HicA is the toxin of a bacterial toxin-antitoxin pair, and here it was the target for a 123-residue nanobody.

Target sequence: MKEITEDIAMLQQRIASIKFNELVRICDRWFGNPRINGGSHRVYAMPWPGDPRVNIQQGRGNTAKAYQVKQVIDALSRLEGQHGSA

Starting nanobody: QVQLVETGGGLVQAGGSLRLSCVASGGIGEIYNMGWFRQAPGKERDFVAGIGTNGYNIYYQDSVKGRFTISRDNAKNTVYLQMNSLKPEDTAVYYCKATVESEDDPDGEVDVWGRGTLVTVSS

Here is the predicted structure of the unmutated complex.
């Protein structure tokens, strides 16, 4: 199983270049099943109240939006901190 | 519409354990997230723990981490809170929350709350 730290590091290096379907695979792995809104938004419920929130939307040509990638990184980092050193 | 019922509250001595349960029923829509909040007398309702649809999407308030464990049985639409090493400051009404699909806004979510269960921890 791929560790969350590896996914975080990869995303940090590829904020501007990651493809949408790769981002989806990471989000599904760590956040579970999304709600898919009619306009192709994938909304992931977080286990905490408030921010960060994770909502990702496919851009042109299987692209991901950089600010959404940053939101995913922030949420994964919070989960990592919850599970890492106890 | 989804309804939540909490059970398992009671009186326990400090250092003791309790297991809370919350059963969701009545709704057809997806339940995206479930969790526990608590409210002590005279205080605002505080987040305790949350859990998503998978086993990794879990988060605890710092003051309960290591003592409380949240878990979920999707087949029974039930969320649990195992509370160990209880302290008097854990005394509160514990509320179950679920975040569910809004029936009025397909892009929206709504929170549903249970009626609460009282946990009293004596010294």
């Amino acid at each position: 199983m791929k560790e969350i730290t590896e996914d975080i590091a990869m995303l940090q290096q590829r904020i501007a270049s990651i493809k949408f379907n790769e981002l989806v695979r990471i989000c599904d792995r760590w956040f579970g099943n999304p709600r898919i809104n009619g306009g192709s938004h994938r909304v992931y419920a977080m286990p905490w109240p408030g921010d960060p929130r994770v909502n990702i939307q496919q851009g042109r040509g299987n692209t991901a939006k950089a600010y959404q990638v940053k939101q995913v990184i922030d949420a994964l980092s919070r989960l990592e901190g919850q599970h890492g050193s106890a | 519409q989804v309804q939540l019922v909490e059970t398992g509250g009671g009186l326990v001595q400090a250092g003791g354990s309790l297991r809370l349960s919350c059963v969701a029923s009545g709704g057809i829509g997806e339940i995206y997230n479930m969790g526990w909040f608590r409210q002590a007398p005279g205080k605002e309702r505080d987040f305790v723990a949350g859990i998503g649809t998978n086993g990794y999407n879990i988060y605890y308030q710092d003051s309960v981490k290591g003592r409380f464990t949240i878990s979920r049985d999707n087949a029974k639409n039930t969320v649990y809170l195992q509370m160990n090493s209880l302290k008097p400051e854990d005394t509160a009404v514990y509320y179950c929350k679920a975040t569910v699909e809004s029936e009025d806004d397909p892009d929206g979510e709504v929170d549903v709350w249970g009626r609460g269960t009282l946990v009293t921890v004596s010294s």

The site on HicA took in the helical stretches D28 to F31 and R78 to H83, the nearby I4, the strand residues R35, N37 and V43, and the loops G32 to P34 and A45 to P49. Residues are numbered sequentially along each chain, not by an antibody scheme. All structures here were modelled, so every effect on binding is a prediction rather than a measurement.

Each variant was compared with its parent, the best design up to that point. Mutations always refer to the nanobody.

The first variant combined G50V, T53V and N54Y in CDR2. G50 had only grazed the target's P47, while T53 hydrogen-bonded to the backbone of the target's N33, and N54 to that of R29 and W30. The variant ranked far worse, and the model could not place it reliably on HicA. Lost hydrogen bonds and added bulk were both plausible causes, but the three mutations could not be separated.

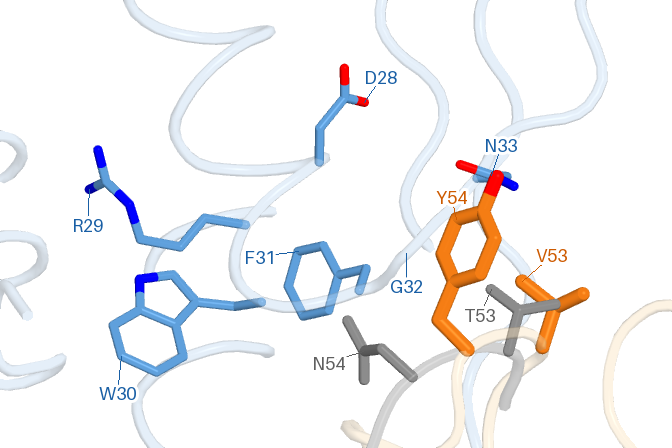
N54Y and T53V overlaid on the parent's pose near target residues D28 to N33, with old side chains in gray, new ones in orange and the target in blue. Here and below, any dashes link polar atoms that lie close in one sampled model; the text follows the consensus of the predictions, so the two can differ.

Next came G50L alone, replacing the glycine at the edge of the target's P47 with leucine. By the model, this variant was much less likely to bind, and it had no dependable pose. Glycine has no side chain, so its faint contact may have concealed a spot with little room for one.

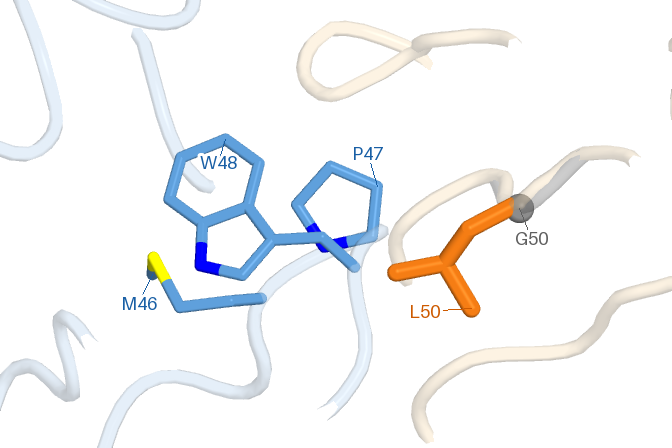
G50L overlaid on the parent's pose beside the target's M46, P47 and W48.

I58T put a smaller, polar residue at a CDR2 position that lightly brushed the target's P47, L79, Q82 and H83. It was predicted to diminish binding. Threonine kept the same light contacts, and the nanobody's Y56 gained one with the target's M1, so the contacts did not explain the decline.

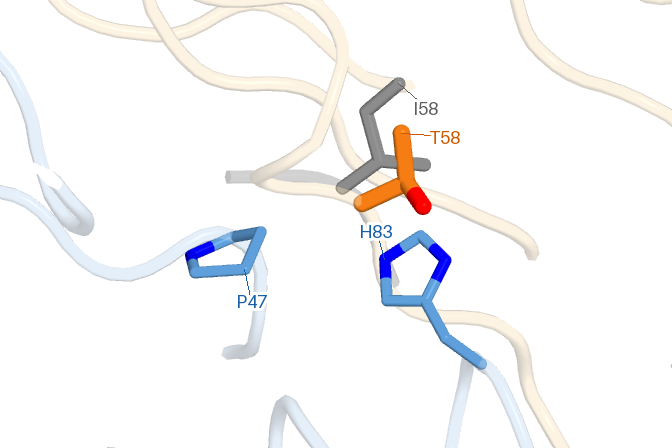
I58T with the target's P47 and H83.

Another variant joined Y32T in CDR1 to N54F and Y56L in CDR2. Y32 had rested against the target's R35, and N54 had bonded to the backbone of R29 and W30. Y56 had nestled among I4, W30, L79 and H83, with a backbone hydrogen bond to H83. The combination was predicted to be very damaging, and no trustworthy complex emerged. Phenylalanine cannot make asparagine's side-chain hydrogen bonds, though the loss of either tyrosine could also have mattered.

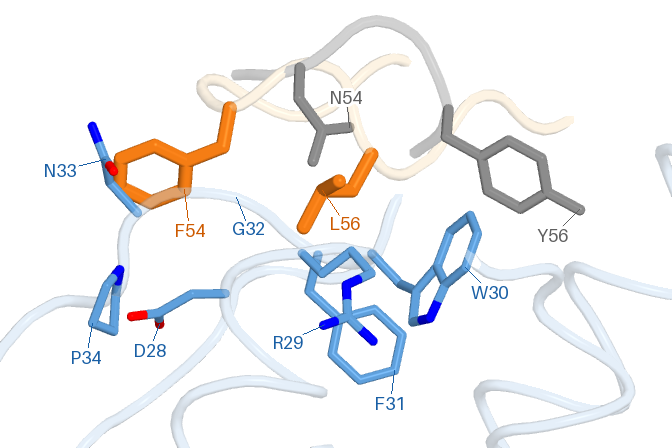
N54F and Y56L overlaid on the parent's pose along target residues D28 to P34.

N33A, Y56R and E109D altered all three CDRs at once. The nanobody's N33 had touched the target's A45 and hydrogen-bonded to the M46 backbone, Y56 had occupied the patch around W30 and L79, and E109 had formed a salt bridge with R35. This variant ranked worse. A33 and R56 barely reached the target, D109 met R35 without a salt bridge, and the framework's K65 lost its bond to the target's G81. The interface had thinned in several places, leaving no single mutation to blame.

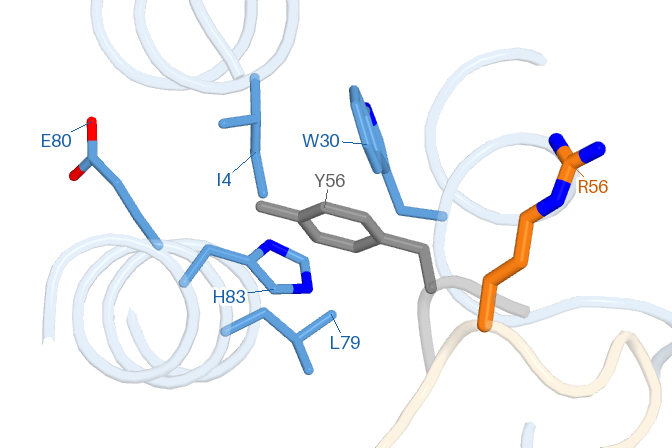
Y56R with the target's I4, W30, L79, E80 and H83.

E109Q removed the charge from the CDR3 glutamate paired with the target's R35. It was predicted to be tolerated, with little net change, and the parent was kept. Q109 still lay against R35 and bonded to the backbone of V43, while the nanobody's E101 took over the salt bridge. Other contacts shifted too, with D107 letting go of the target's R35 and N37. A neighboring acid may have compensated for the missing charge.

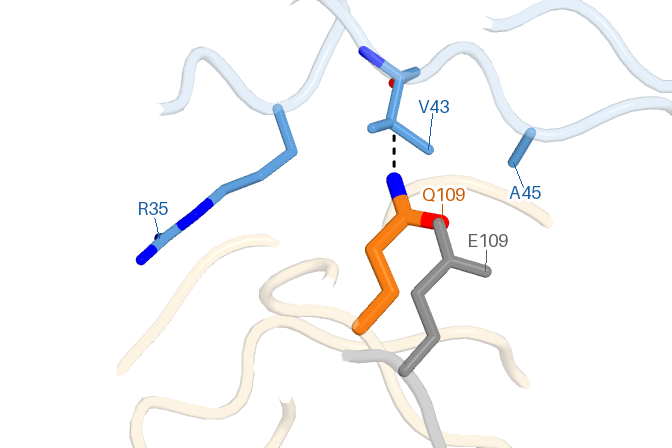
E109Q with the target's R35, V43 and A45.

N57S shortened a CDR2 asparagine that hydrogen-bonded to the backbone of the target's F31 and A45 and pressed against F31 and P47. The mutation was predicted to boost binding, and this variant became the parent. Serine kept only the contact with F31, so its own contacts did not account for the gain. Perhaps a smaller residue let the surrounding loop settle more comfortably.

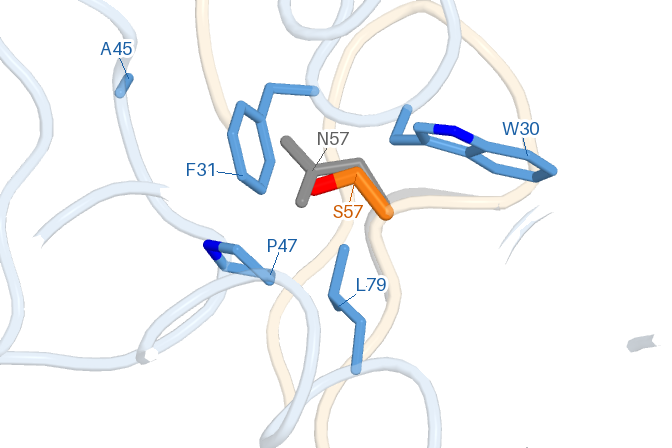
N57S with the target's W30, F31, A45, P47 and L79.

On the new parent, Y59V was tried with D107W and E109D. Y59, in CDR2, had lain against the target's P47, W48, R78 and Q82 and hydrogen-bonded to R78. In CDR3, D107 had touched N37 and made a backbone bond to R35, the salt-bridge partner of E109. The variant ranked far worse and could not be positioned with confidence. Valine would cover much less of the tyrosine's site, but the bulky tryptophan was also a suspect.

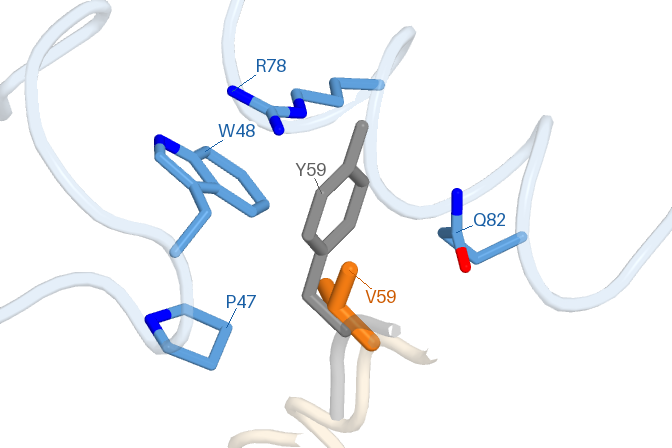
Y59V with the target's P47, W48, R78 and Q82.

E109D was then tested alone, shortening the acid that faced the target's R35 by one carbon. By the model, it was about as likely to bind as the parent, which stayed in place. Aspartate preserved the salt bridge, suggesting that the long, flexible arginine could meet either acid. It also pointed toward the other two mutations as the trouble in the preceding variant.

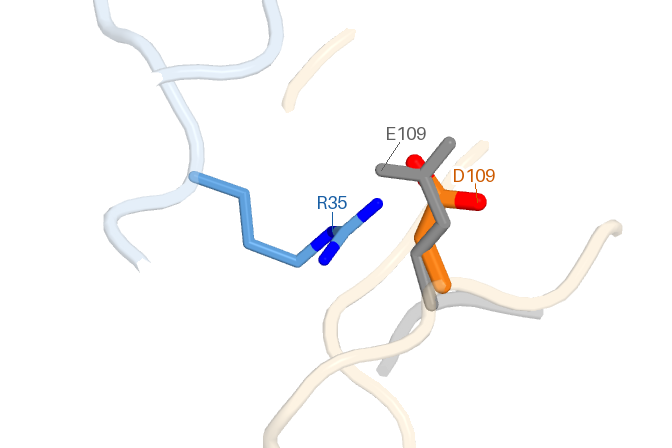
E109D with the target's R35.

N54D exchanged an amide for an acid of nearly the same shape. The asparagine had hydrogen-bonded to the backbone of the target's R29 and W30 and sat against G32. The change was predicted to diminish binding severely, and the model found no convincing pose. R29 and W30 lie at the end of a helix, where backbone carbonyls are often exposed. Asparagine can donate hydrogen bonds to such oxygens, whereas aspartate, like the aromatic rings tried earlier, probably could not take its place.

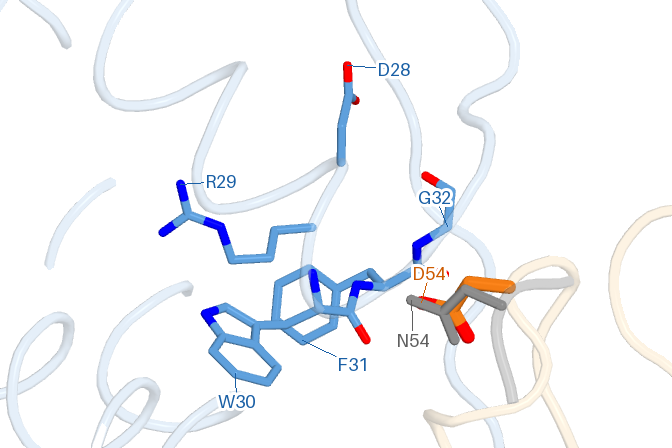
N54D overlaid on the parent's pose near target residues D28 to G32.

Y59E put an acid in place of the tyrosine that spanned the target's P47, W48, R78 and Q82. It ranked far worse. On paper the new contacts looked good: glutamate still touched P47, W48 and Q82, formed a salt bridge with R78 and hydrogen-bonded to Q82. The likely problem was that these polar bonds could not repay the loss of a broad ring against proline and tryptophan, or the cost of partly burying a charge.

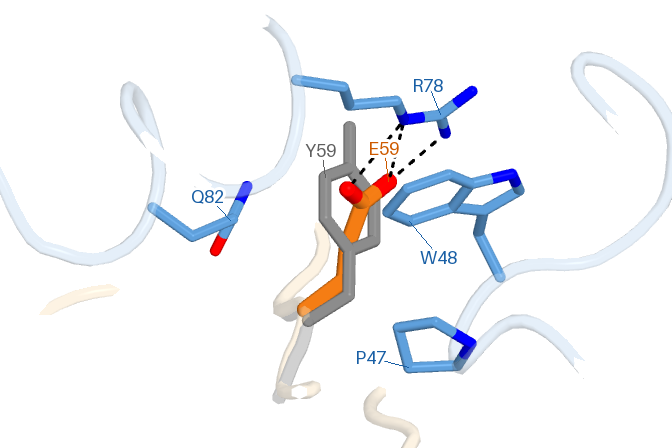
Y59E with the target's P47, W48, R78 and Q82.

Y32W, I58L and Y59H were made together. Y32 had leaned on the target's R35, I58 had skimmed the area around H83, and Y59 had covered P47, W48, R78 and Q82. This variant was much less likely to bind, by the model. Yet W32 added the target's P34, L58 sat against H83, and H59 kept the tyrosine's partners while gaining a bond to Q82. The contacts offered no clear explanation, although a smaller, more polar ring at 59 would fit the result with glutamate.

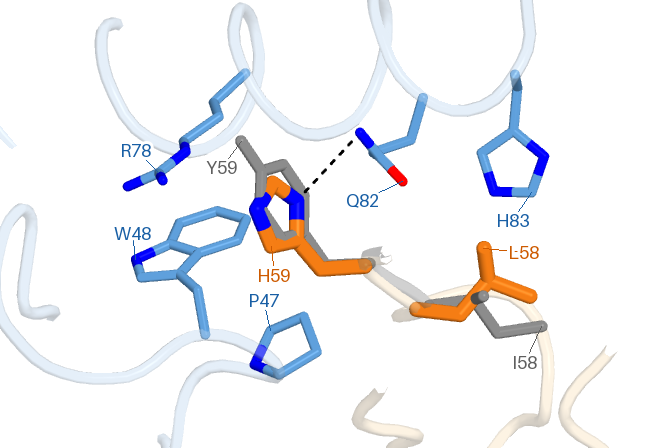
Y59H and I58L with the target's P47, W48, R78, Q82 and H83.

The following variant carried Y56G, I58Y and D107M. Y56 had contacted the target's M1, I4, W30, L79 and H83, I58 had been peripheral, and D107 had met R35 and N37. The set was predicted to be highly damaging. Y58 touched H83 and M107 reached N37, H41 and V43, but G56 left the tyrosine's patch almost empty. The nanobody's N54 also lost its bonds to the target's R29 and W30, so a disturbed CDR2 may have outweighed the new contacts.

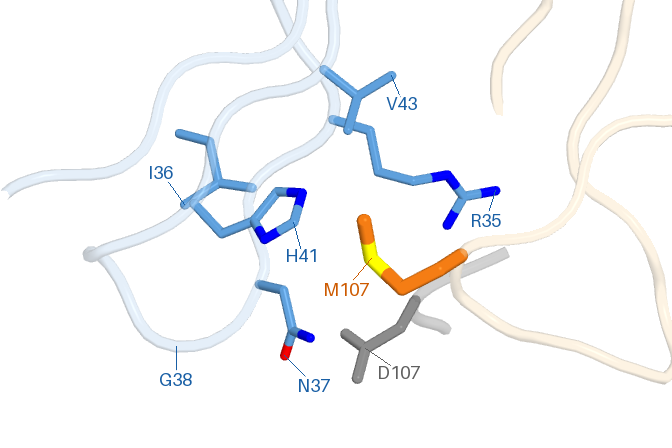
D107M with the target's R35 to G38, H41 and V43.

Y32E offered the target's R35 an acid instead of the CDR1 tyrosine lying against it. The mutation was predicted to diminish binding. A salt bridge did form, but the nanobody's T53 lost its bond to the target's N33, and S57 and D107 lost touch with F31 and N37, respectively. R35 already had an acidic partner in E109, so another may have added too little to offset the missing ring and the rearrangement.

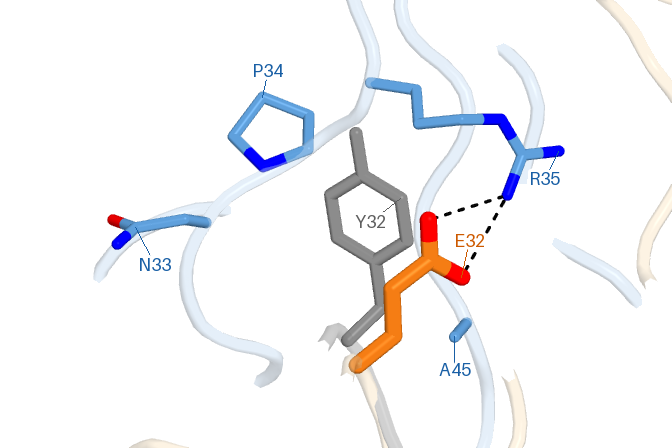
Y32E with the target's N33, P34, R35 and A45.

Y56R returned as a single mutation, replacing the tyrosine among the target's M1, I4, W30, L79 and H83. It ranked about level with the parent and was not carried forward. Arginine kept contact with W30 and formed a salt bridge with E3, but it also came close to the positively charged R29, and the nanobody's T53 and N54 gave up bonds to the target's N33 and W30. Gains and losses appeared to cancel. Its contacts differed from those in the earlier triple mutant, suggesting that its placement depended on the rest of the design.

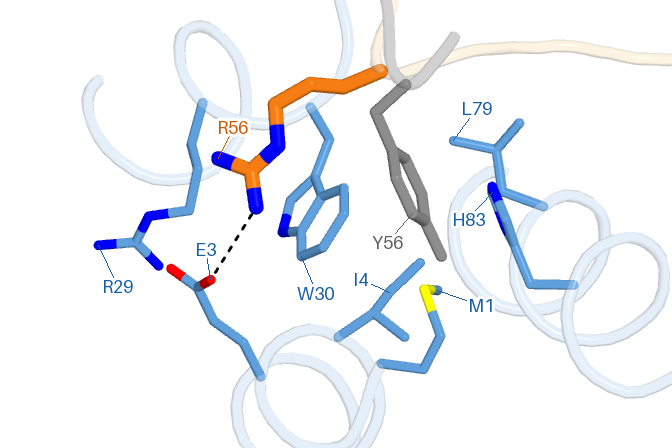
Y56R with the target's M1, E3, I4, R29, W30, L79 and H83.

N33A and E109D were next combined with G108E. The nanobody's N33 had bonded to the backbone of the target's M46, while in CDR3, G108 had grazed R35 and E109 had paired with it. The combination was predicted to be advantageous, and it became the parent. A33 only brushed A45 and M46, E108 had little contact with R35, and D109 kept the salt bridge. Extra negative charge near R35 may have helped, but no new bond at these positions explained the gain. E109D alone had been neutral, and neither of the other mutations was isolated.

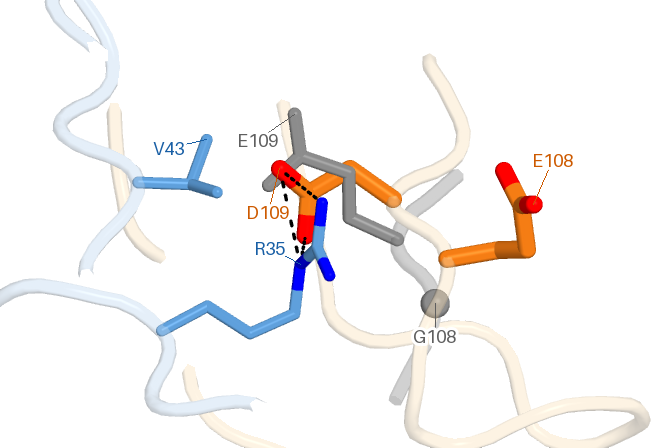
E109D and G108E with the target's R35 and V43.

A33F, G55T and S57W enlarged three small residues in that parent. A33 had lightly touched the target's A45 and M46, G55 had no consistent contact, and S57 had rested on F31. The variant ranked far worse, with no reliable binding pose. Large rings at 33 and 57 may have crowded the interface, or replacing the glycine may have strained the CDR2 turn.

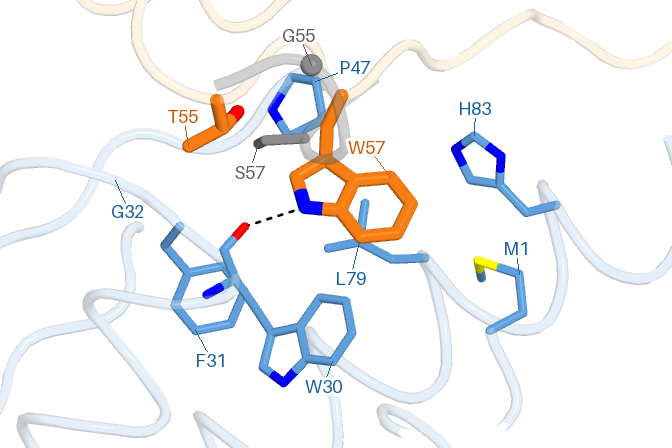
S57W and G55T with target residues including W30, F31, P47 and L79.

E30R reversed the charge of a CDR1 glutamate that hydrogen-bonded to the target's N33. By the model, the variant was less likely to bind. Arginine found no stable partner, and the nanobody's T53 and D109 lost close contact with the target's N33 and R35, respectively, despite new CDR3 contacts with R35 and N37. The missing hydrogen bond, and perhaps a positive charge on the side facing R35, could account for the decline.

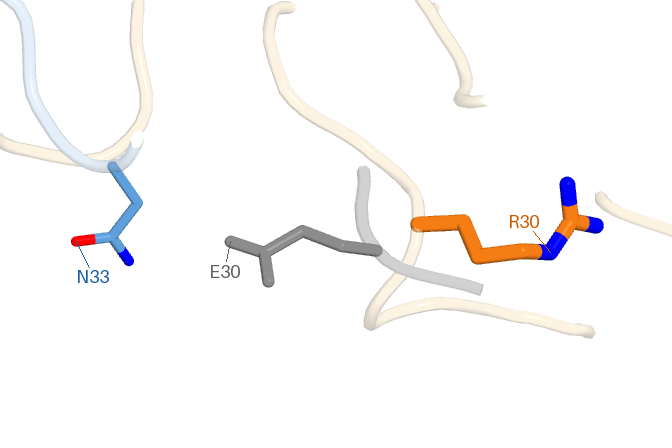
E30R with the target's N33.

The best design overall therefore carried N33A, N57S, G108E and E109D. It ranked far better than the starting nanobody, and its modelled interface was moderately confident.

Final nanobody: QVQLVETGGGLVQAGGSLRLSCVASGGIGEIYAMGWFRQAPGKERDFVAGIGTNGYSIYYQDSVKGRFTISRDNAKNTVYLQMNSLKPEDTAVYYCKATVESEDDPDEDVDVWGRGTLVTVSS

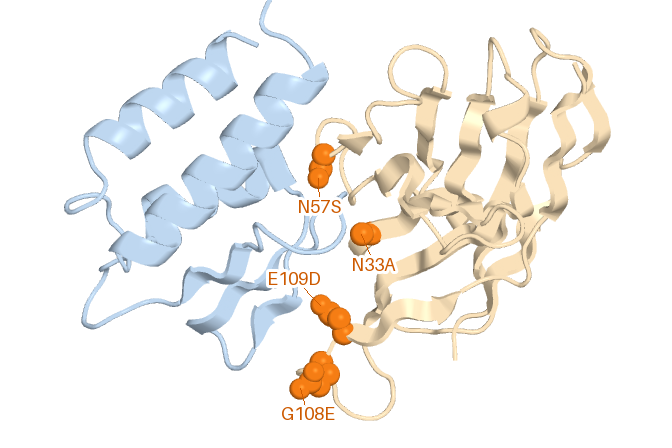
The final complex, with HicA in pale blue, the nanobody in pale orange and the side chains that differ from the start as orange spheres.

The predictions favor a binder anchored by CDR2. The strongest single-mutation evidence supports asparagine at 54, bonding to the target's backbone at R29, and tyrosine at 59, covering the target's P47, W48, R78 and Q82. Position 56 suits a large side chain against the target's W30, with tyrosine retained and arginine about equal on its own. Glycine at 50, serine at 57 and isoleucine at 58 were each preferred to the alternatives compared directly. The framework's F47, Y60 and K65 also contact the target, around P47 to P49 and G81 to Q82, but were never varied.

On the other side of the site, the predictions favor tyrosine at 32 and an acidic CDR3 facing the target's R35, with some freedom in which residue makes the salt bridge. They also favor glutamate at 30, which joins T53 in bonding to the target's N33. They argue against bulk at 50, an acid at 54, a positive charge at 30, and trading the rings at 32 or 59 for acids, even when the trade creates a salt bridge.